The target was a DUF91 domain-containing protein from Brachyspira, with the sequence: MFFKSCKLLNLFDNIKKITRQSSYKVDTHDGKHNNQNSNRLEEIMAIEIFNQKSLNILGEVIDYQTPLKNKLEDKAGKIDIISYDKDNKIVYLLELKREDSKETMLRCVLEFFTYSKTLDKDKFLEDFNLPKDTKIKASPLVFFNGSQYKEMVEGDNKFLKQLMDKLDIEPFYITKNSNNNFKYHIIYDCSK

The starting binder was an antibody Fv, numbered sequentially along each chain: VH: EVQLVQSGAEVKKPGESLRISCKGSGYFYRGNYFTWVRQMPGKGLEWMGRISRKDFKTNYSPSFQGHVTISADKSISTAYLQWSSLKASDTAMYYCARSITSDIPILEYWGQGTLVTVSS VL: DIQMTQSPSSLSASVGDRVTITCRASQSVDQYLNWYQQKPGKAPKLLIYAASRLYSGVPSRFSGSGSGTDFTLTISSLQPEDFATYYCQQGKDSGLITFGQGTKVEIK

Modelled complex:
């Protein structure tokens, strides 16, 4: 068990960093829908979550679709949601999956961990005017009762759980309600 | 697969002490709650209280505060419900249930129940 | 404490009937309302969460609606296996939850 986890972590050490020259904080991210993006459900959800302002235990939602690269055509290199928990000084890089997503949790973890390793952390914190000692955590944001949730609670996935522990990746589970003001709600134990 | 397995049925006399258990298995991540629910014969479900696996903090229904003790072992896989002095009115089925929620207590998984009979 | 009152306490219905069970809270619980089914001698099972969300594996004939203080569980076409007692449960304050008193559904 430990040997497999160690080998995977070594493979991640070979990932080449991608440095963004422009500010990570994009001035045009104002929560309004872009016509060119009208058919992407995860992007629509990210905008709705941003306009909600808060994701309870994850703190204030401070950005959406945060670019990691300099080129606009690099849309696959974006962080869906950024939230900041000021009480604990943790900024969350959230990988959002829509309710009907069939993606495996392992794919979510590997994809997003790769992005978190390419981020220029000091520049990112400066661009968002966050304290220098802010912790940066990458987390899948998936639906309660969805495919990824069921994979975690019903599957034989000891390797996946060990990998997530080693990477310090904690998934968060979201549900949707009919209240337009707080349409999205995190189902997660808030005890510390 | 998440499972909750409770200890076996108990037959006791008034005034005796008792501790029953609920062992969880399967996927865990921090913050899950163990919840205890009483069902008296022919009656409905009554929430008794809960314990956090994370920090062992407990919350009790006002009806059960001071009457029972909810605890968990340090491995955080087993929760307990305990009486220091049983009464005949404690005769009931006792369920444990698990919730992952922080703000919406959704009792997703339930144990099989433990029948406690208290008679003279 | 938030009191949960279910109506009716029991009902009898035929296979194929539409069955409606109501749950009223003494104060608003927003959408933090769940429904459970319990068959004799068995532990309860989750049917509906967050007032209207169908839990995985639950038949689509079950639906939930409502918000605030008034909630409804509907079985659109009653089946023989739906003989059970149904409970609503509020969880607005995660440290203090309550159940309704239950509704027994009997199949004629």
């Amino acid at each position: 068990m430990f040997f497999k986890s160690c080998k995977l972590l070594n493979l991640f050490d070979n990932i080449k960093k991608i440095t963004r020259q422009s500010s990570y904080k994009v001035d045009t991210h104002d929560g309004k829908h872009n016509n060119q993006n009208s058919n992407r459900l995860e992007e629509i959800m990210a905008i709705e979550i941003f306009n909600q302002k808060s994701l309870n235990i994850l703190g204030e939602v401070i950005d959406y679709q945060t670019p990691l690269k300099n080129k606009l055509e690099d849309k696959a290199g974006k962080i869906d949601i950024i939230s900041y928990d000021k009480d604990n000084k943790i900024v969350y890089l959230l990988e959002l999956k829509r309710e009907d997503s069939k993606e495996t949790m392992l794919r979510c973890v590997l994809e997003f961990f790769t992005y978190s390793k390419t981020l220029d952390k000091d520049k990112f914190l400066e661009d968002f005017n966050l304290p220098k000692d802010t912790k940066i955590k990458a987390s899948p944001l998936v639906f309660f009762n969805g495919s990824q949730y069921k994979e975690m609670v019903e599957g034989d996935n000891k390797f996946l759980k060990q990998l997530m522990d080693k990477l310090d990746i904690e998934p968060f589970y979201i549900t949707k309600n009919s209240n337009n003001n707080f349409k999205y709600h995190i189902i997660y134990d808030c005890s510390k | 697969e998440v499972q909750l397995v409770q200890s076996g049925a108990e037959v006791k006399k008034p005034g005796e002490s008792l501790r029953i258990s609920c062992k969880g298995s399967g996927y865990f991540y921090r913050g899950n709650y163990f919840t205890w629910v009483r069902q008296m014969p022919g009656k409905g479900l009554e929430w008794m209280g809960r314990i956090s696996r994370k920090d062992f903090k407990t919350n009790y229904s006002p009806s059960f505060q001071g009457h029972v003790t909810i605890s968990a072992d340090k491995s955080i896989s087993t929760a307990y419900l305990q009486w220091s002095s049983l009464k005949a009115s404690d005769t009931a089925m006792y369920y444990c249930a698990r919730s992952i929620t922080s703000d919406i207590p959704i009792l997703e998984y339930w144990g099989q129940g433990t029948l406690v009979t208290v008679s003279s | 404490d938030i009191q949960m009152t279910q109506s009716p306490s029991s009902l009898s219905a035929s296979v194929g009937d539409r069955v409606t069970i109501t749950c009223r809270a003494s104060q608003s619980v927003d959408q933090y309302l769940n429904w459970y089914q319990q068959k004799p001698g068995k532990a309860p099972k989750l049917l509906i969460y967050a007032a209207s969300r169908l839990y995985s594996g639950v038949p689509s004939r079950f639906s939930g609606s409502g918000s605030g203080t008034d909630f409804t569980l509907t079985i659109s076409s009653l089946q023989p296996e739906d003989f059970a007692t149904y409970y609503c449960q509020q969880g607005k304050d995660s440290g203090l939850i309550t159940f309704g008193q239950g509704t027994k559904v009997e199949i004629k």

All structures and changes in binding described here were predicted by computation, and none was measured.

The first trial, E to Y at heavy-chain position 108 in CDR-H3, was predicted to reduce affinity greatly. The glutamate had rested against target F144 and Y149 and hydrogen-bonded to the latter. The variant could not be placed reliably on the target, suggesting that a bulky, neutral ring could not stand in for the acid.

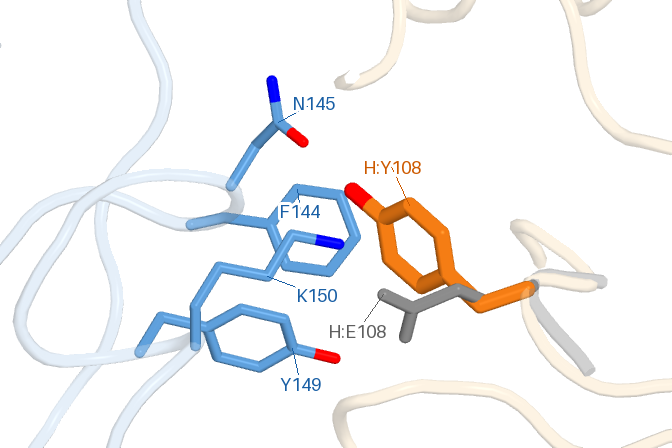
Heavy-chain E to Y at position 108, overlaid on the parent pose, with the old side chain gray, the new one orange and target F144, N145, Y149 and K150 blue. These views use one predicted model apiece and draw its polar contacts as dashes; some don't hold up in repeat predictions, and the text doesn't count them.

The second trial evaluated A to V at light-chain position 50 in CDR-L2, and the result was a tighter predicted binder. Alanine had made no stable contact, whereas valine grazed target N177, and light-chain R53 gained a hydrogen bond to the backbone of target K176. The larger, branched side chain may have settled the loop against the target. This variant became the parent sequence.

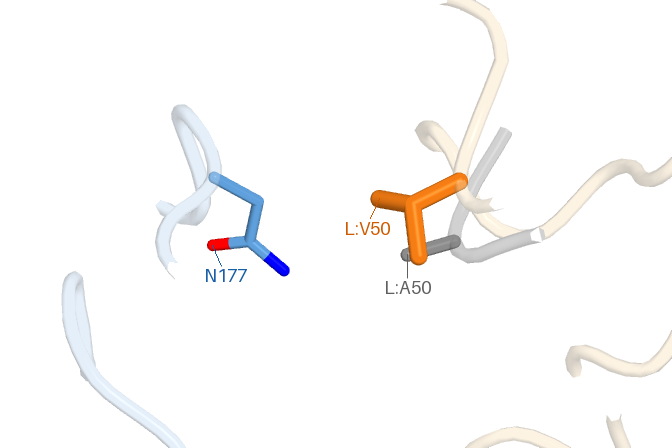
Light-chain A to V at position 50, beside target N177.

Relative to this parent sequence, Y to W at heavy-chain position 27 with S to Q at light-chain position 56 weakened the predicted association. In CDR-H1, Y27 had touched target M152, V153 and K161 and hydrogen-bonded to Y173; tryptophan kept only K161. Contacts around target V153 and E154 also rearranged. In CDR-L2, glutamine retained the serine's contacts with target N145 and K150, making tryptophan the likelier cause, although it was not tested alone.

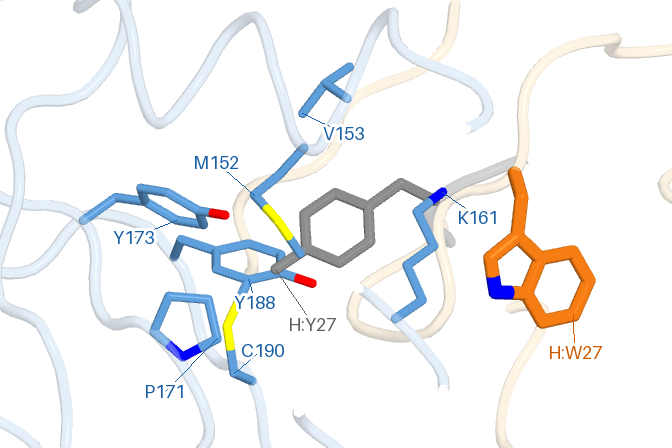
Heavy-chain Y to W at position 27, near target M152, V153, K161 and Y173.

Substituting E to M at heavy-chain position 108 and Y to W at light-chain position 49 left a much weaker predicted binder, with no dependable placement. Framework residue Y49 had lain against target F144 and N145, so both substitutions altered the surroundings of F144. Either the missing carboxylate or the larger ring could have been responsible.

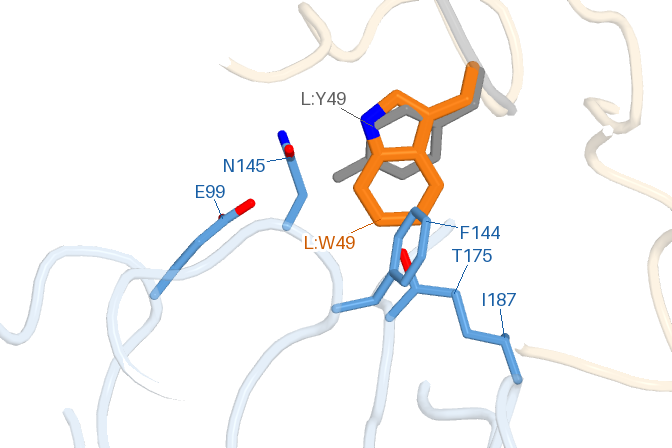
Light-chain Y to W at position 49, overlaid on the parent pose near target F144 and N145.

In the light chain, Y to A at position 49 with R to W at position 53 was predicted to reduce affinity sharply. Alanine removed the ring that met target F144 and N145, while tryptophan replaced a CDR-L2 arginine that had formed a salt bridge with target E99 and contacted K176. No convincing complex emerged, and the two effects could not be separated.

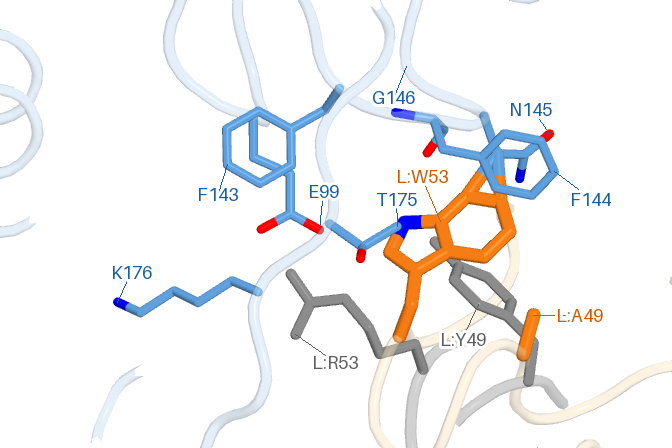
Light-chain Y to A at position 49 and R to W at position 53, near target E99, F144, N145 and K176.

The next trial evaluated S to D at light-chain position 52, and the variant was modelled as about as tight a binder as the parent sequence. Neither residue made a lasting contact from this CDR-L2 site, which probably explains why the charge was tolerated, although light-chain S56 lost its packing against target K150. The substitution was not retained.

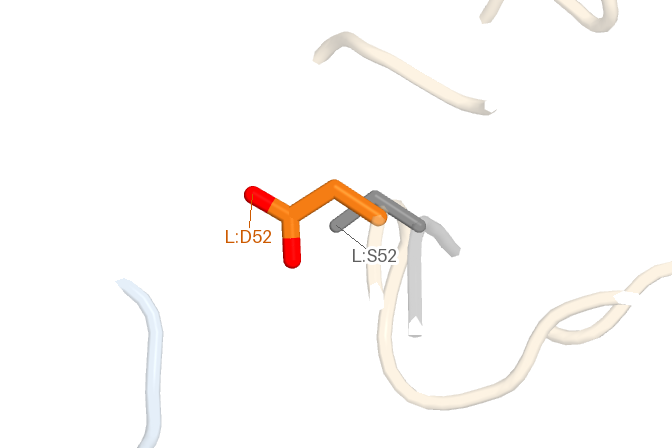
Light-chain S to D at position 52, with no target residue near enough to show.

Relative to the parent sequence, F to R at heavy-chain position 28 in CDR-H1 weakened the computed association. Phenylalanine had no consistent partner, while arginine lay against target K161, a possibly unfavorable meeting of positive charges. Heavy-chain E1 also lost contact with target E154, and heavy-chain V2 lost its backbone hydrogen bond to target V153.

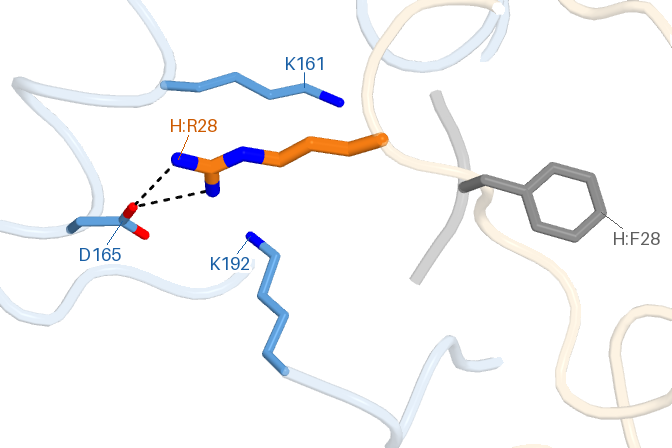
Heavy-chain F to R at position 28, near target K161, D165 and K192, with the parent overlaid on the new pose.

Changing T to D at heavy-chain position 101 in CDR-H3 left a weaker predicted binder. Threonine had packed against target I187 and Y188, which aspartate only brushed. A carboxylate is costly to remove from water and probably suited these largely nonpolar side chains poorly.

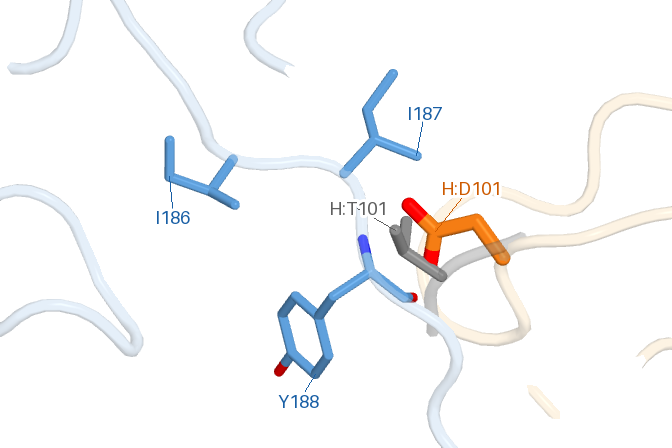
Heavy-chain T to D at position 101, beside target I186, I187 and Y188.

In the heavy chain, N to F at position 32 with D to N at position 103 was predicted to enhance affinity. Position 32 in CDR-H1 had no stable contact before or after. In CDR-H3, D103 had only grazed target N56, but asparagine hydrogen-bonded to the backbone of target I186 and Y188, packed against Y188 and paired with it backbone to backbone. An amide can donate hydrogen bonds to backbone carbonyls as a carboxylate cannot, a plausible explanation that this paired trial could not confirm.

Heavy-chain Y109 also gained a hydrogen bond to target E154. The bond between heavy-chain V2 and target V153 was lost, so it was apparently dispensable. Both substitutions entered the parent sequence.

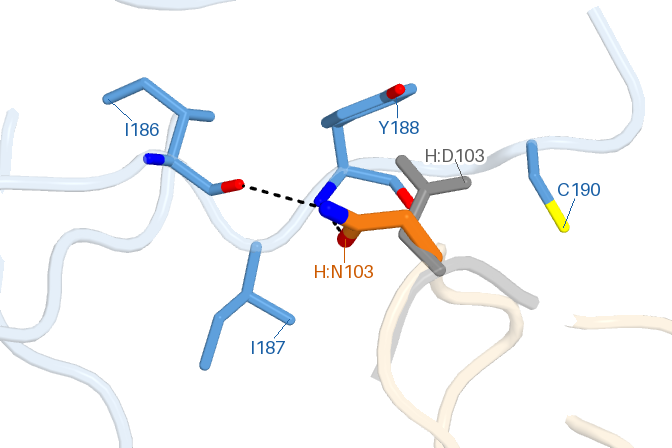
Heavy-chain D to N at position 103, near target I186, I187 and Y188, with the parent overlaid on the new pose.

The light-chain pair Y to W at position 32 and S to G at position 56 was evaluated next, and was predicted to bind about as tightly as the parent sequence. In CDR-L1, tryptophan packed more fully against target H185, whereas in CDR-L2 glycine gave up a hydrogen bond to target N145. The effects may have cancelled or both been small, and neither substitution was kept.

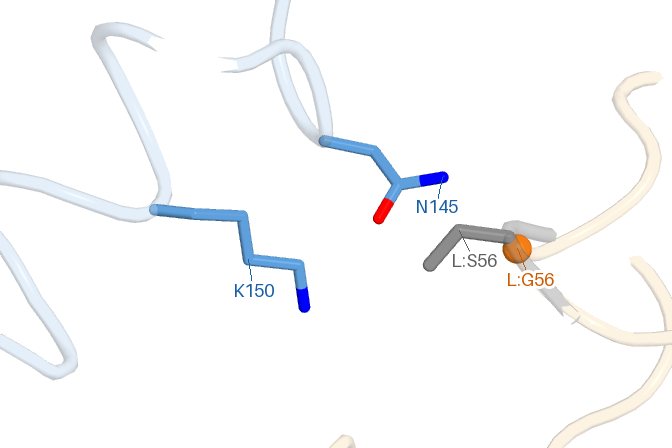
Light-chain S to G at position 56, near target N145 and K150.

Relative to the parent sequence, E to D at heavy-chain position 108 with Y to L at light-chain position 49 greatly weakened the modelled association, leaving no reliable binding orientation. E108 had by then added a salt bridge with target K150 to its contacts with F144 and Y149. Aspartate kept the charge with less reach, and leucine removed an aromatic neighbor of target F144, so both may have loosened the same patch.

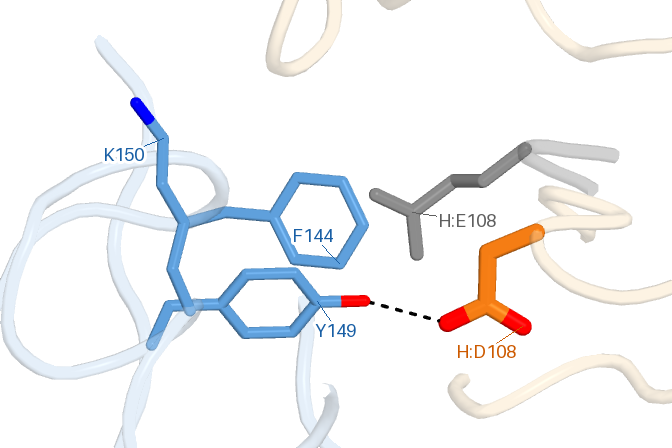
Heavy-chain E to D at position 108, near target F144, Y149 and K150.

Substituting Q to E at light-chain position 31 in CDR-L1 left a roughly equivalent predicted binder. The similarly sized glutamate preserved packing against target N177 and added a hydrogen bond to it, perhaps worth little in competition with water. The parent sequence kept glutamine.

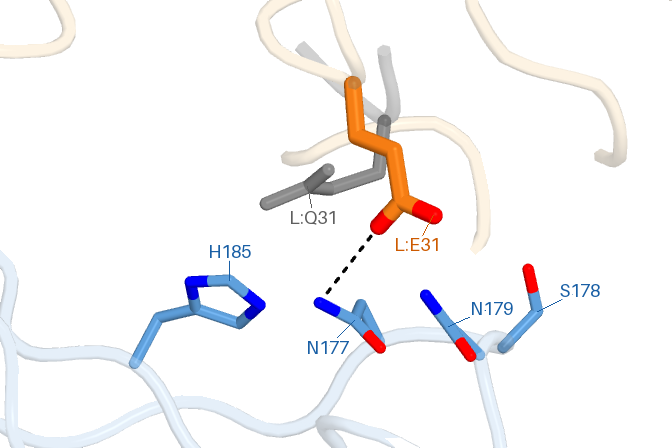
Light-chain Q to E at position 31, near target N177, S178, N179 and H185.

In the heavy chain, S to R at position 102 with E to D at position 108 was predicted to reduce affinity. Within CDR-H3, serine had skimmed target residues I187 to C190, while arginine brushed only D189. Aspartate kept the hydrogen bond to target Y149 but lost the aromatic packing and the K150 salt bridge, consistent with insufficient length. Heavy-chain N103 also lost its backbone pairing with target Y188, and heavy-chain K54 its salt bridge with target D189. The decline was milder than when D108 accompanied light-chain L49, hinting that leucine had contributed there.

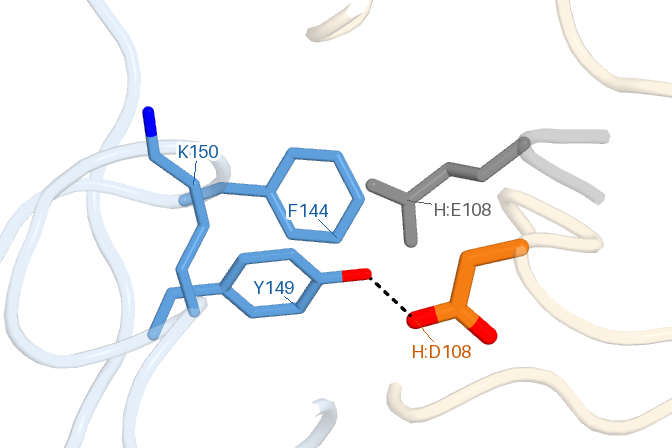
Heavy-chain E to D at position 108, with target F144, Y149 and K150.

When Y to R at position 49 and S to T at position 52 were evaluated in the light chain, the result was a far looser predicted binder that could not be positioned with confidence. S52 had only lightly touched target N177 and S178 and had earlier tolerated aspartate. Replacing the ring beside target F144 and N145 with a flexible, charged side chain was therefore the more probable cause.

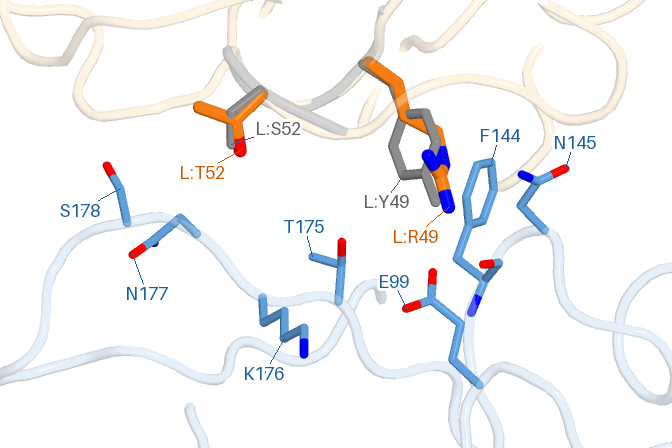
Light-chain Y to R at position 49 and S to T at position 52, overlaid on the parent pose near target F144, N145, N177 and S178.

Relative to the parent sequence, T to S at heavy-chain position 101 did not appreciably alter the predicted association and was not adopted. Threonine at this stage hydrogen-bonded to target D189, and serine packed against the same residue. Together with the aspartate result, this suggested a preference for a small, uncharged side chain.

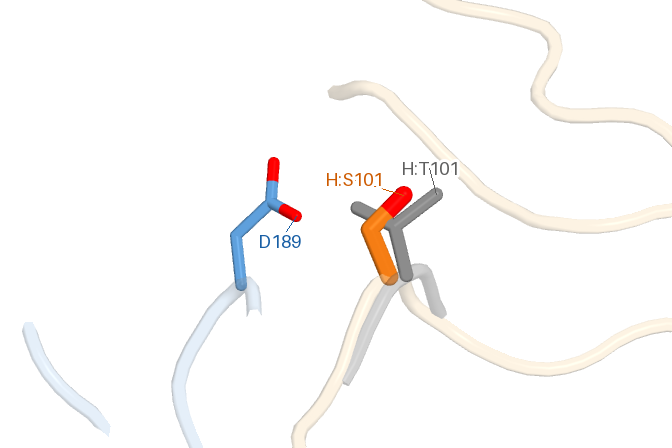
Heavy-chain T to S at position 101, beside target D189.

Combining F to Y at heavy-chain position 28 with R to Q at light-chain position 53 left a stronger predicted binder. Phenylalanine had only grazed target M152, V153 and K161, whereas tyrosine settled against V153 and Y173, a surface plausibly suited to a ring with a polar tip. Glutamine still touched target K176 but gave up the salt bridge with E99. Heavy-chain R30 also replaced heavy-chain K54 as the salt-bridge partner of target D189. Neither substitution could be credited alone, and both were carried forward.

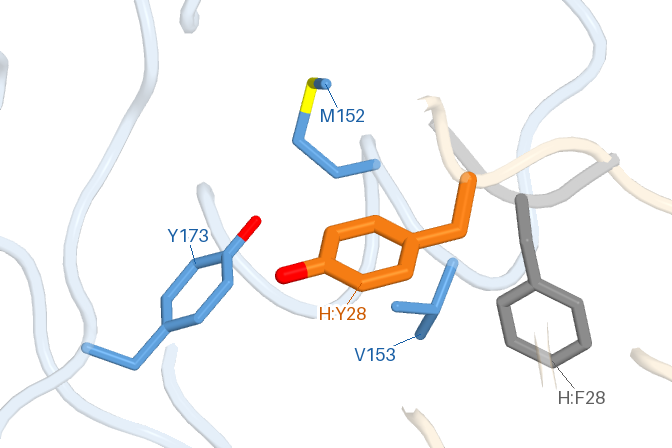
Heavy-chain F to Y at position 28, near target M152, V153 and Y173.

Compared with this parent sequence, Y to F at light-chain position 32 was predicted to reduce affinity. Tyrosine by now both packed against and hydrogen-bonded to target H185, while phenylalanine held no stable contact. The hydroxyl probably anchored the ring; the tryptophan tolerated earlier may have compensated through its larger surface.

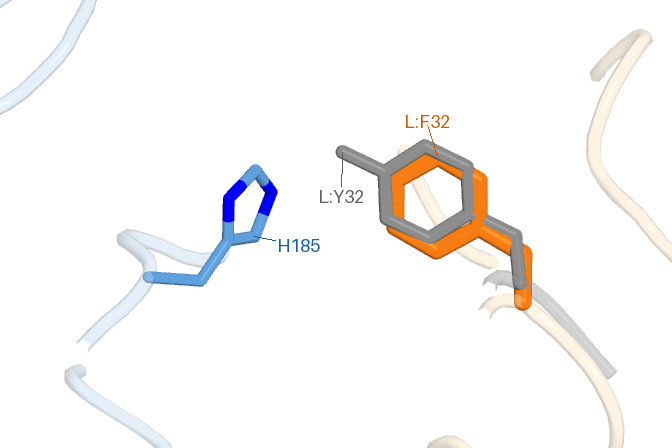
Light-chain Y to F at position 32, beside target H185.

The best design thus carried heavy-chain Y28, F32 and N103 with light-chain V50 and Q53. It was predicted to bind far better than the starting Fv, through a confidently modelled interface, and had the sequence: VH: EVQLVQSGAEVKKPGESLRISCKGSGYYYRGFYFTWVRQMPGKGLEWMGRISRKDFKTNYSPSFQGHVTISADKSISTAYLQWSSLKASDTAMYYCARSITSNIPILEYWGQGTLVTVSS VL: DIQMTQSPSSLSASVGDRVTITCRASQSVDQYLNWYQQKPGKAPKLLIYVASQLYSGVPSRFSGSGSGTDFTLTISSLQPEDFATYYCQQGKDSGLITFGQGTKVEIK

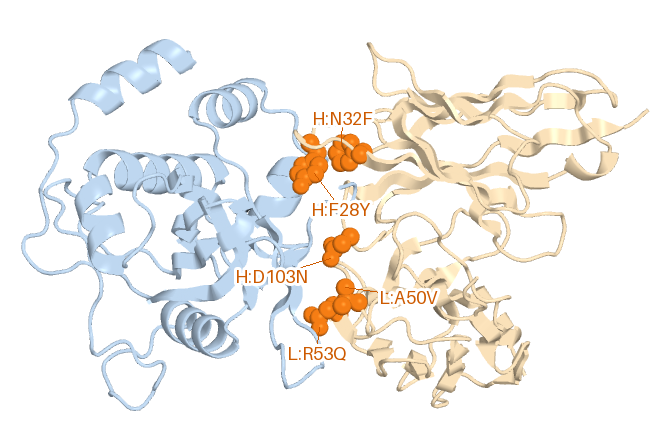
The final complex, with the target pale blue, the binder pale orange and the substituted side chains as orange spheres.

Above all, the predictions favored surrounding target F144 with heavy-chain E108, an acid long enough to reach target Y149 and K150, and light-chain Y49, a ring that also met target N145. Every variant that altered either fared worse, although Y49 was never changed alone. They also favored a neutral amide at heavy-chain position 103 against the backbone of target Y188, tyrosines at heavy-chain positions 27 and 28 against target K161, V153 and Y173, and heavy-chain F32, which ultimately touched V153, though these preferences came from paired substitutions. In the light chain, valine suited position 50, finally resting against target T175, and a hydrogen-bonding ring suited position 32 beside target H185. The models argued against arginine at heavy-chain position 28, aspartate at heavy-chain position 101, phenylalanine at light-chain position 32, and reshaping the glutamate and tyrosine that flanked target F144.